The target was the Retrotransposon Copia-like N-terminal domain-containing protein from Trametes.

Target sequence: MAQSLDFPEMLLWPDYMHLLGHSNWSGWKRRIRLVCETRGLLAHLDGSTPRPMQSAAHAAQVEVWKRNDSWLRFLLAWNIANKVDISVEGIPAADIWHQLLVKYDRI

Starting nanobody (VHH), numbered sequentially along the chain: QVQLQESGGGLVQAGGSLRLSCKASGIIFRGYGMTWYRQAPGKERELVALITPGNRTVTVDSVKGRFTISRDNVQNTVYLEMNNLKPEDTAVYYCNAIDRRTVPQYWGQGTQVTVSS

Structure prediction before any mutation:
Amino acid sequence: MAQSLDFPEMLLWPDYMHLLGHSNWSGWKRRIRLVCETRGLLAHLDGSTPRPMQSAAHAAQVEVWKRNDSWLRFLLAWNIANKVDISVEGIPAADIWHQLLVKYDRI
Amino acid sequence: QVQLQESGGGLVQAGGSLRLSCKASGIIFRGYGMTWYRQAPGKERELVALITPGNRTVTVDSVKGRFTISRDNVQNTVYLEMNNLKPEDTAVYYCNAIDRRTVPQYWGQGTQVTVSS
């Protein structure tokens, strides 16, 4: 089911837990993935759950997808330090996640 | 004591515009993340937009390109500029202040936005 957009306080991490860069990427990545796994959103985060085709037959599925995507975008945007240079505006959560993987998963 | 006061709501016809304001007192405003939520009758409250202390912004897909969040750290105010309003935007809009360092949250009382067709 769709995530509630009444965002839980426990997922608004303090500054020292925000992504700072390479130095804490592995730990931060693991924490984000755990949150997503617990909420059934790993496939959404990694792009394996694509946006359904917009139609009358899929309207409810599209709304669920949009709600989950907005939830993930807020999770990512809040928990990334201001100095980390990534694009978050107007793009799906999976695209934000891909930027981070490109930037930090490459050793 | 922390207070958040929303204003700028009202009745507007579809296609119209409103600017909501939320003035904060009792906090060091520049250190807080600010958000707008809305709650339509019979629905759960939903996050609409977020702005961090560093001016990173996110808006929900349903308002993308129509709503813009901004802040004025001198006036201790966050804004939600709403353009091309639709009946489905009808809701009570709340602002919320989140301290990034200790994560306390504070809520306003809400302002009604009603969009007629």
């Amino acid at each position: 089911m769709a995530q509630s957009l009444d965002f839980p306080e426990m997922l608004l991490w303090p500054d020292y837990m925000h992504l700072l860069g390479h130095s804490n990427w592995s730990g931060w990545k693991r924490r984000i993935r755990l949150v997503c796994e617990t909420r059934g959103l790993l496939a959404h985060l990694d792009g394996s759950t694509p946006r359904p085709m917009q139609s009358a037959a899929h309207a409810a599925q599209v709304e669920v997808w949009k709600r989950n995507d907005s939830w993930l975008r807020f999770l990512l945007a809040w928990n990334i330090a201001n100095k980390v240079d990534i694009s978050v505006e107007g793009i799906p959560a999976a695209d934000i996640w891909h930027q981070l993987l490109v930037k930090y998963d490459r050793i | 004591q922390v207070q958040l006061q929303e204003s700028g709501g009202g009745l507007v016809q579809a296609g119209g515009s409103l600017r909501l304001s939320c003035k904060a007192s009792g906090i060091i405003f520049r250190g807080y993340g600010m958000t707008w939520y809305r709650q339509a009758p019979g629905k759960e409250r939903e996050l609409v937009a977020l702005i961090t202390p560093g001016n990173r912004t996110v808006t929900v897909d349903s308002v993308k390109g129509r709503f813009t969040i901004s802040r004025d750290n001198v006036q201790n105010t966050v804004y939600l500029e709403m353009n091309n309003l639709k009946p489905e935007d009808t809701a009570v809009y709340y602002c919320n202040a989140i301290d990034r360092r200790t994560v306390p949250q504070y809520w306003g009382q809400g302002t009604q936005v009603t969009v007629s067709s």

All structures and effects described here were computed, with each outcome drawn from a comparison of predicted interfaces rather than from measurement.

## Variant 1: p.Gly33Gln

The starting nanobody served as the reference, the design to which substitutions were added and with which they were compared. Its Gly33, in CDR1, grazed target Trp78. The model suggested that p.Gly33Gln left affinity far lower than before. No dependable binding orientation emerged, possibly because there was little room for a side chain beside the tryptophan.

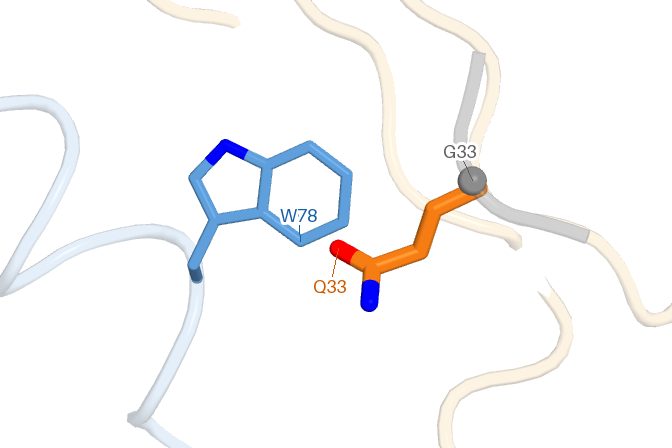
Close-up of p.Gly33Gln with target Trp78, showing the old side chain in gray, the new one in orange and target residues in blue. Dashes in these pictures mark polar contacts in a single prediction; the text counts only contacts that most of the models share.

## Variant 2: p.Gly54Arg + p.Arg101Gly

Binder Gly54, in CDR2, lightly touched target Asn82, while Arg101, in CDR3, skimmed target Pro14 and Asp15. Given p.Gly54Arg + p.Arg101Gly, the model expected greatly diminished binding, and it could not place the binder reliably. Exchanging glycine and arginine alters both charge and flexibility in each loop, but the two effects could not be separated.

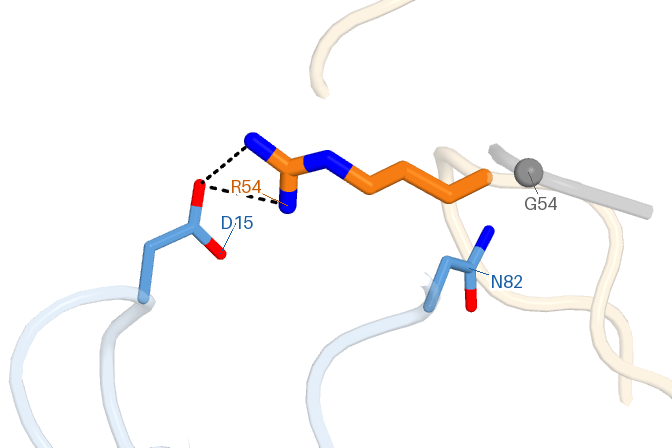
Close-up of p.Gly54Arg with target Asp15 and Asn82.

## Variant 3: p.Gly33Leu + p.Arg100Glu

Binder Gly33 lay at the edge of target Trp78. Arg100, in CDR3, rested against the same ring, formed a salt bridge with target Asp15 and hydrogen-bonded to His18. The p.Gly33Leu + p.Arg100Glu variant, set against the reference, was predicted to be a much weaker binder. Its position on the target was uncertain. Crowding at 33, repulsion between the glutamate and Asp15, or both could have been responsible.

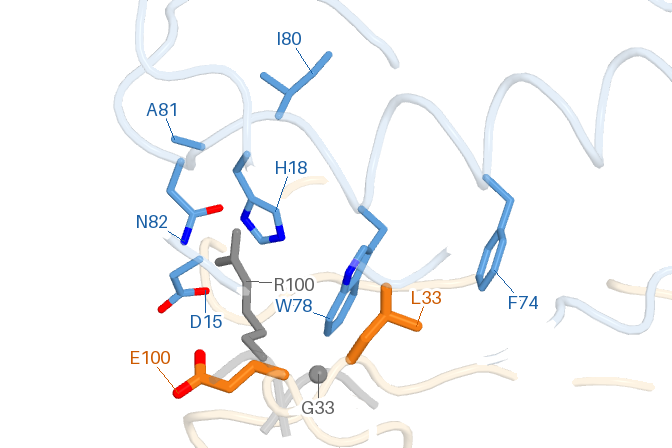
Close-up of p.Gly33Leu + p.Arg100Glu with target residues including Asp15, His18 and Trp78.

## Variant 4: p.Gly54Ser

This substitution added a small polar side chain where binder Gly54 brushed target Asn82. With p.Gly54Ser, the nanobody likely ranked far below the reference as a binder. No convincing complex was found. Since even serine was costly, the CDR2 turn may have needed backbone angles that only glycine adopts easily.

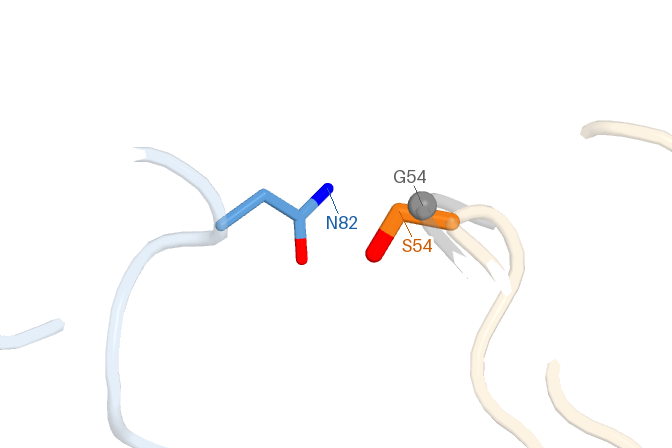
Close-up of p.Gly54Ser with target Asn82.

## Variant 5: p.Arg56Tyr + p.Val103Pro

Binder Arg56, in CDR2, lay against target Ala77, Ile80 and Val88 and hydrogen-bonded to the backbone of Ile80, Ala81 and Val84. Val103, in CDR3, just reached target Glu9. The nanobody carrying p.Arg56Tyr + p.Val103Pro was predicted to underperform the reference badly, and its placement was unresolved. Tyrosine cannot reproduce the fan of hydrogen bonds that arginine offers to backbone carbonyls, although the proline might equally have distorted CDR3.

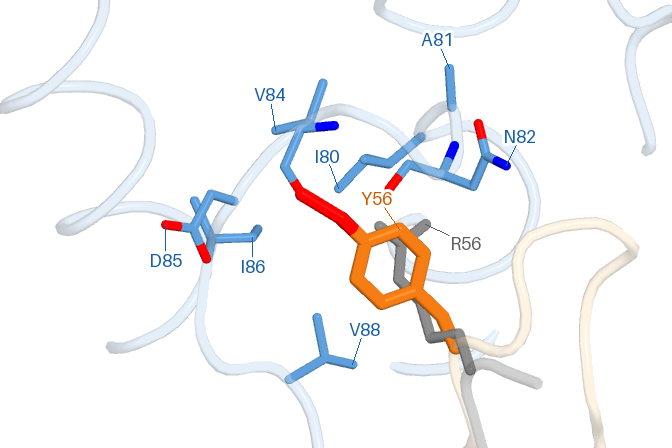
Close-up of p.Arg56Tyr with target residues including Ile80, Ala81, Val84 and Val88.

## Variant 6: p.Arg100Leu

Binder Arg100 made polar contacts with target Asp15 and His18 and leaned on Trp78. The model suggested that p.Arg100Leu left affinity much lower than before. It settled on no trustworthy arrangement. Leucine presumably gave up the polar contacts without the reach or shape to find compensating ones.

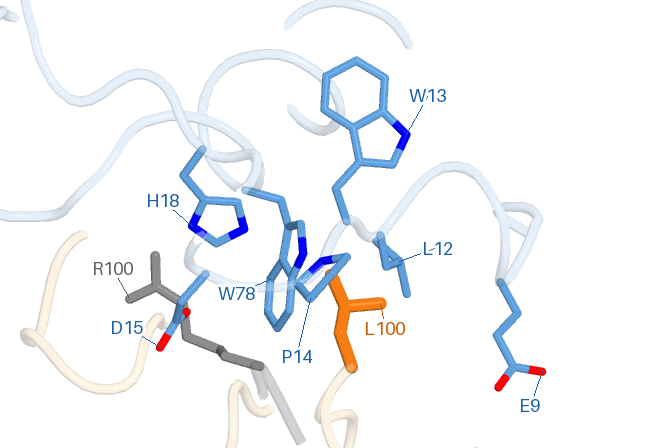
Close-up of p.Arg100Leu, overlaid on the reference pose, with target residues including Asp15, His18 and Trp78.

## Variant 7: p.Arg100Tyr

An aromatic side chain replaced the same binder arginine, the partner of target Asp15, His18 and Trp78. Given p.Arg100Tyr, the model expected improved binding, and this variant became the reference. Tyr100 nestled against target Leu12, Trp13 and Pro14, and the backbone of binder Val58 gained a hydrogen bond to target Glu89. The salt bridge was therefore dispensable in the model, perhaps because a broad ring could cover this nonpolar stretch as leucine could not.

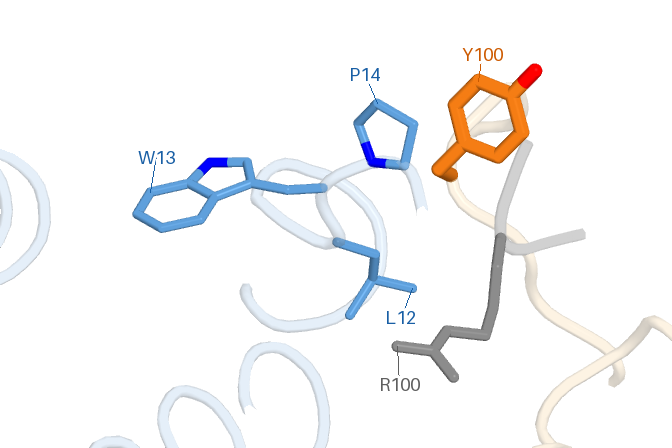
Close-up of p.Arg100Tyr, with the earlier binder overlaid on the new pose, beside target Leu12, Trp13 and Pro14.

## Variant 8: p.Val103Asp

Binder Val103 had only marginal contact with target Glu9. The p.Val103Asp variant was predicted to bind far more weakly than the reference. The model could not dock it with confidence. A carboxylate near Glu9 would probably have been repelled, and it would have been poorly suited to the nonpolar target residues nearby.

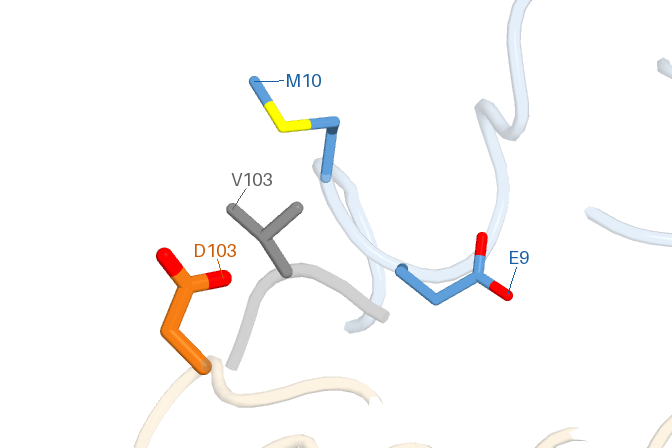
Close-up of p.Val103Asp, overlaid on the reference pose, with target Glu9 and Met10.

## Variant 9: p.Asp99Gln

Binder Asp99, in CDR3, skirted target Leu12 and Trp78. With p.Asp99Gln, the nanobody likely ranked alongside the reference as a binder, and the substitution was not kept. Gln99 touched the same residues just as lightly, while binder Arg101 came to rest on target Met10. The charge at 99 apparently mattered little to recognition.

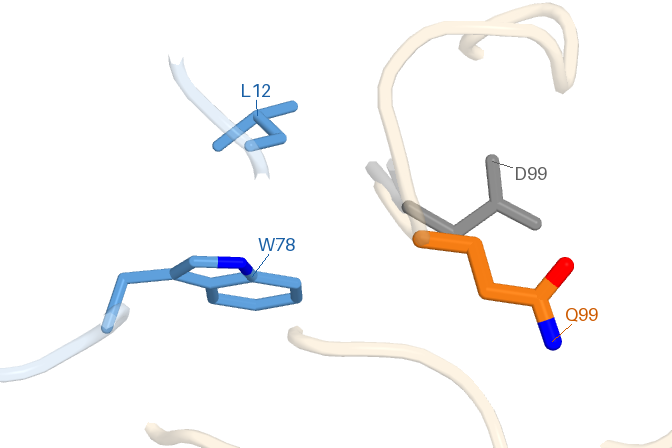
Close-up of p.Asp99Gln with target Leu12 and Trp78.

## Variant 10: p.Val58Phe + p.Pro104Asn

Binder Val58, in CDR2, sat against target Arg73 and Phe74, with its backbone hydrogen-bonded to Glu89. Pro104, in CDR3, had no consistent target partner. The nanobody carrying p.Val58Phe + p.Pro104Asn was predicted to fall far short of the reference, and no clear binding mode remained. Phenylalanine may have been too bulky against the target helix, but a contribution from the asparagine could not be excluded.

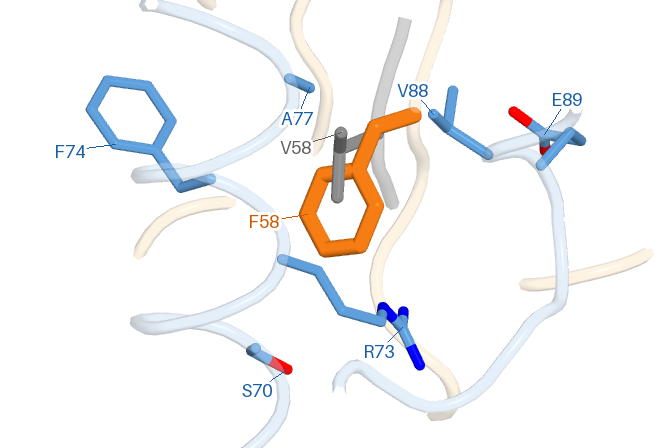
Close-up of p.Val58Phe with target residues including Arg73, Phe74 and Glu89.

## Variant 11: p.Pro104Glu

This time binder Pro104, which made no lasting contact with the target, was replaced alone. The model suggested that p.Pro104Glu left affinity higher than before, and the variant, still carrying Tyr100, became the reference.

Glu104 made no lasting contact either, but the binder shifted. Its Leu50 met target Trp78, Arg56 hydrogen-bonded to the backbone of target Ala77, and the Asp61 backbone bonded to target Ser70. Meanwhile, binder Thr52 and Pro53 drew back from Trp78, and Tyr100 left target Pro14. The benefit seemed indirect, possibly arising from a change in the shape of CDR3.

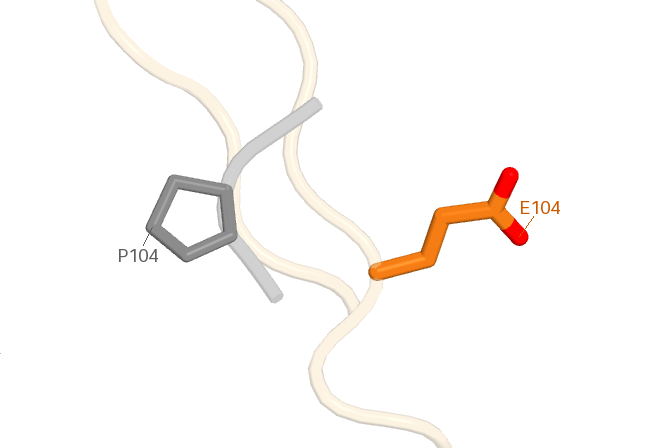
Close-up of p.Pro104Glu, with the earlier binder overlaid on the new pose and no target residue near enough to be drawn.

## Variant 12: p.Val58Asp

Binder Val58 presented a small nonpolar surface to target Arg73 and Phe74. Given p.Val58Asp, the model expected sharply diminished binding. Yet Asp58 formed a salt bridge with Arg73, still touched Phe74 and hydrogen-bonded to the backbone of target Gly90. Binder Thr52, Val60 and Tyr100 also gained contacts. These interactions did not explain the loss, but stripping water from a carboxylate beside Phe74 may have cost more than they repaid.

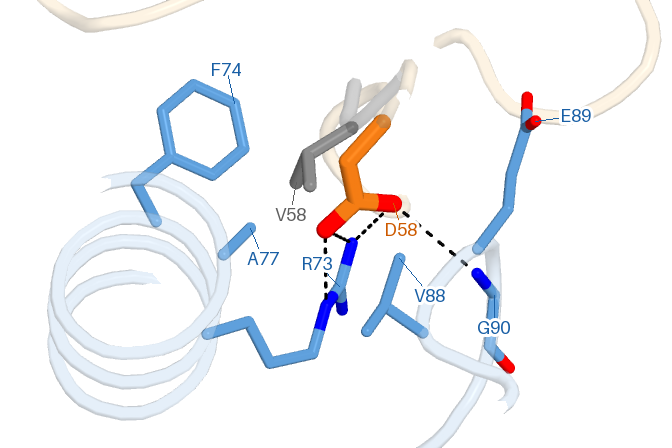
Close-up of p.Val58Asp with target residues including Arg73, Phe74 and Gly90.

## Variant 13: p.Gly54Asn + p.Val103Tyr

Binder Gly54 still grazed target Asn82, whereas Val103 now lay against target Leu12, Trp13 and Pro14. The p.Gly54Asn + p.Val103Tyr variant, set against the reference, was predicted to be a far weaker binder. It lacked a well-defined orientation. The result agreed with a need for glycine at 54, though tyrosine could also have overfilled the space at 103.

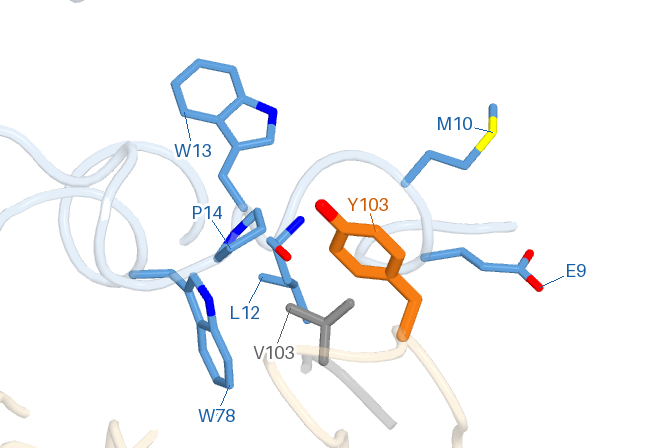
Close-up of p.Val103Tyr with target residues including Leu12, Trp13 and Pro14.

## Variant 14: p.Asn55Gly + p.Tyr100Arg

Binder Asn55, in CDR2, had no regular target contact. Tyr100 by now rested on target His18 and Trp78, hydrogen-bonded to the Trp78 backbone and shared a backbone-to-backbone bond with Asp15. With p.Asn55Gly + p.Tyr100Arg, the nanobody likely ranked far above the reference as a binder. It became the new reference, retaining Glu104.

The restored Arg100 kept the backbone bond, lay against Asp15 and formed a salt bridge with it, while Gly55 stayed clear of the target. In the binder framework, Tyr37 gained a hydrogen bond to the backbone of target Phe7, and Glu44 engaged target Ser4 and Arg67. Binder Val103 lost touch with target Leu12. Glycine may have eased the CDR2 turn, or arginine may have suited the shifted orientation, but neither substitution was tested alone in this background.

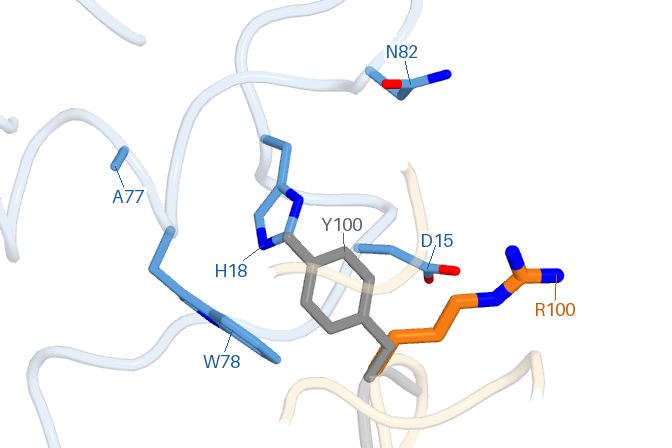
Close-up of p.Tyr100Arg with target residues including Asp15, His18 and Trp78.

## Variant 15: p.Thr52Leu

Binder Thr52, in CDR2, made glancing contact with target Ala77 and Trp78. The nanobody carrying p.Thr52Leu was predicted to roughly match the reference, which was retained. Leu52 settled against Trp78, and new contacts elsewhere included a salt bridge from binder Asp61 to target Arg73. However, binder Glu44 lost its bridge to target Arg67, and Val60 parted from target Phe74. Gains and losses appeared to cancel.

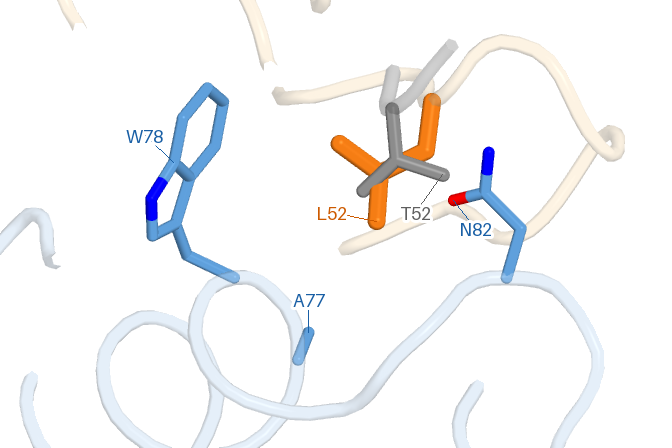
Close-up of p.Thr52Leu with target Ala77, Trp78 and Asn82.

## Variant 16: p.Thr57Ser

Binder Thr57, in CDR2, hydrogen-bonded to target Glu89. The model suggested that p.Thr57Ser left affinity about where it was, so threonine stayed. Ser57 only brushed target Val88 and Glu89. Binder Val58 gained contact with target Ala77, while Glu46 lost a salt bridge to target Arg67. The hydrogen bond at 57 probably contributed little, as is common where water competes for the same partners.

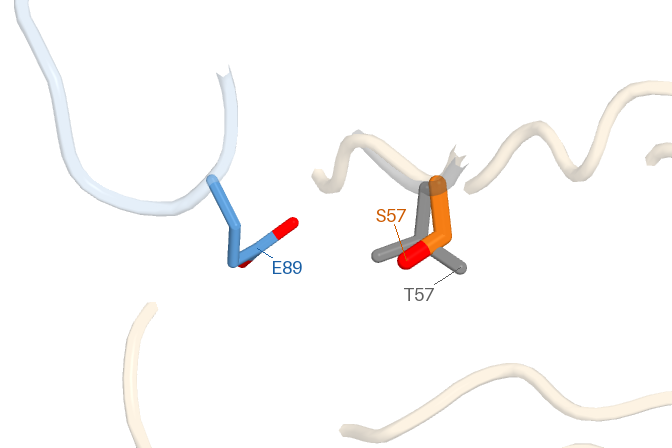
Close-up of p.Thr57Ser with target Glu89.

## Variant 17: p.Thr59Asn

Binder Thr59, in CDR2, hydrogen-bonded through its backbone to target Arg73. Given p.Thr59Asn, the model expected essentially unaltered binding, and the reference stood. Asn59 made the same bond, which plausibly survived because it did not involve the side chain.

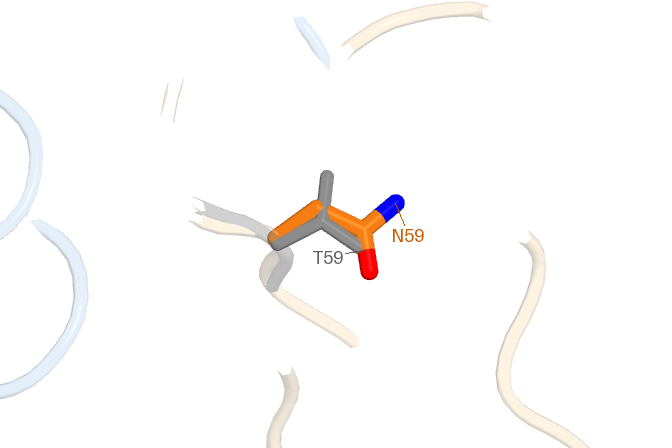
Close-up of p.Thr59Asn, with no target residue near enough to be drawn.

## Variant 18: p.Leu50Val

Binder Leu50, in CDR2, spanned target Phe74 and Trp78. The p.Leu50Val variant was predicted to bind much more weakly than the reference. Val50 reached Phe74 but not Trp78. Although binder Val103 regained target Leu12, framework hydrogen bonds from Tyr37, Glu44 and Arg45 to the target's N-terminal segment disappeared. The shorter side chain probably left a gap at the aromatic pair and unsettled the wider interface.

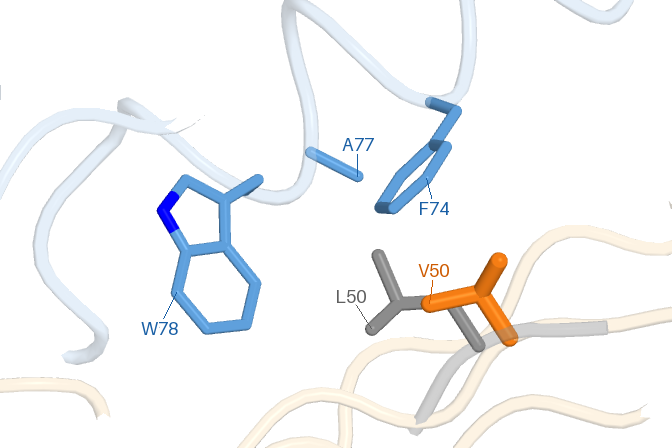
Close-up of p.Leu50Val with target Phe74, Ala77 and Trp78.

## What the predictions favored

The best design was variant 14, predicted to bind far better than the starting nanobody through a confidently modelled interface. With arginine back at 100, it differed from the start only by p.Asn55Gly + p.Pro104Glu, both at positions without steady target contact.

Final sequence: QVQLQESGGGLVQAGGSLRLSCKASGIIFRGYGMTWYRQAPGKERELVALITPGGRTVTVDSVKGRFTISRDNVQNTVYLEMNNLKPEDTAVYYCNAIDRRTVEQYWGQGTQVTVSS

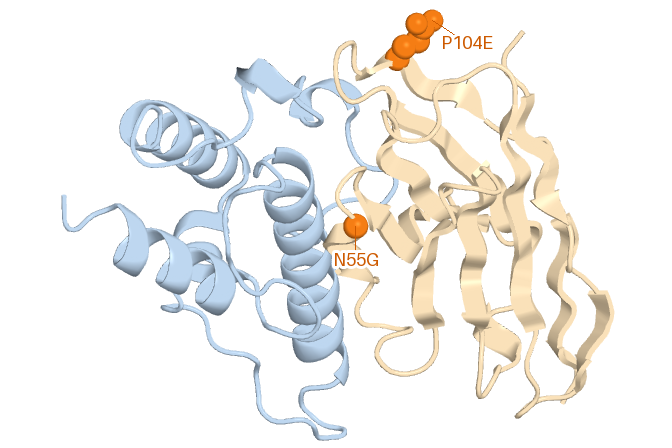
The whole final complex, with the target in pale blue, the binder in pale orange and the side chains that differ from the start as orange spheres.

The predictions favored nonpolar cover for target Phe74 and Trp78: a side chain with leucine's reach at binder position 50 and a compact valine at 58, supported by Leu47, Val60 and Ile98. Around this patch, binder Arg56 bonded to the target backbone from Ala77 to Val84, and Val103 lay against target Trp13 and Pro14. Framework Tyr37 and residues 44 to 47 held the target's N-terminal segment, with Glu44 and Glu46 also pairing with target Arg67.

Position 100 suited a long cationic side chain directed at target Asp15, or an aromatic ring, which had surpassed arginine in the starting background. Glycine was favored at 33 and 54, and the best design added glycine at 55 and glutamate at 104, perhaps for their effects on loop shape. Positions 52, 57, 59 and 99 tolerated the replacements tried.

The predictions argued against enlarging binder Gly33 or Gly54, shortening Leu50, placing leucine at 100, or introducing aspartate at 58 or 103, even where the new charge could form a salt bridge.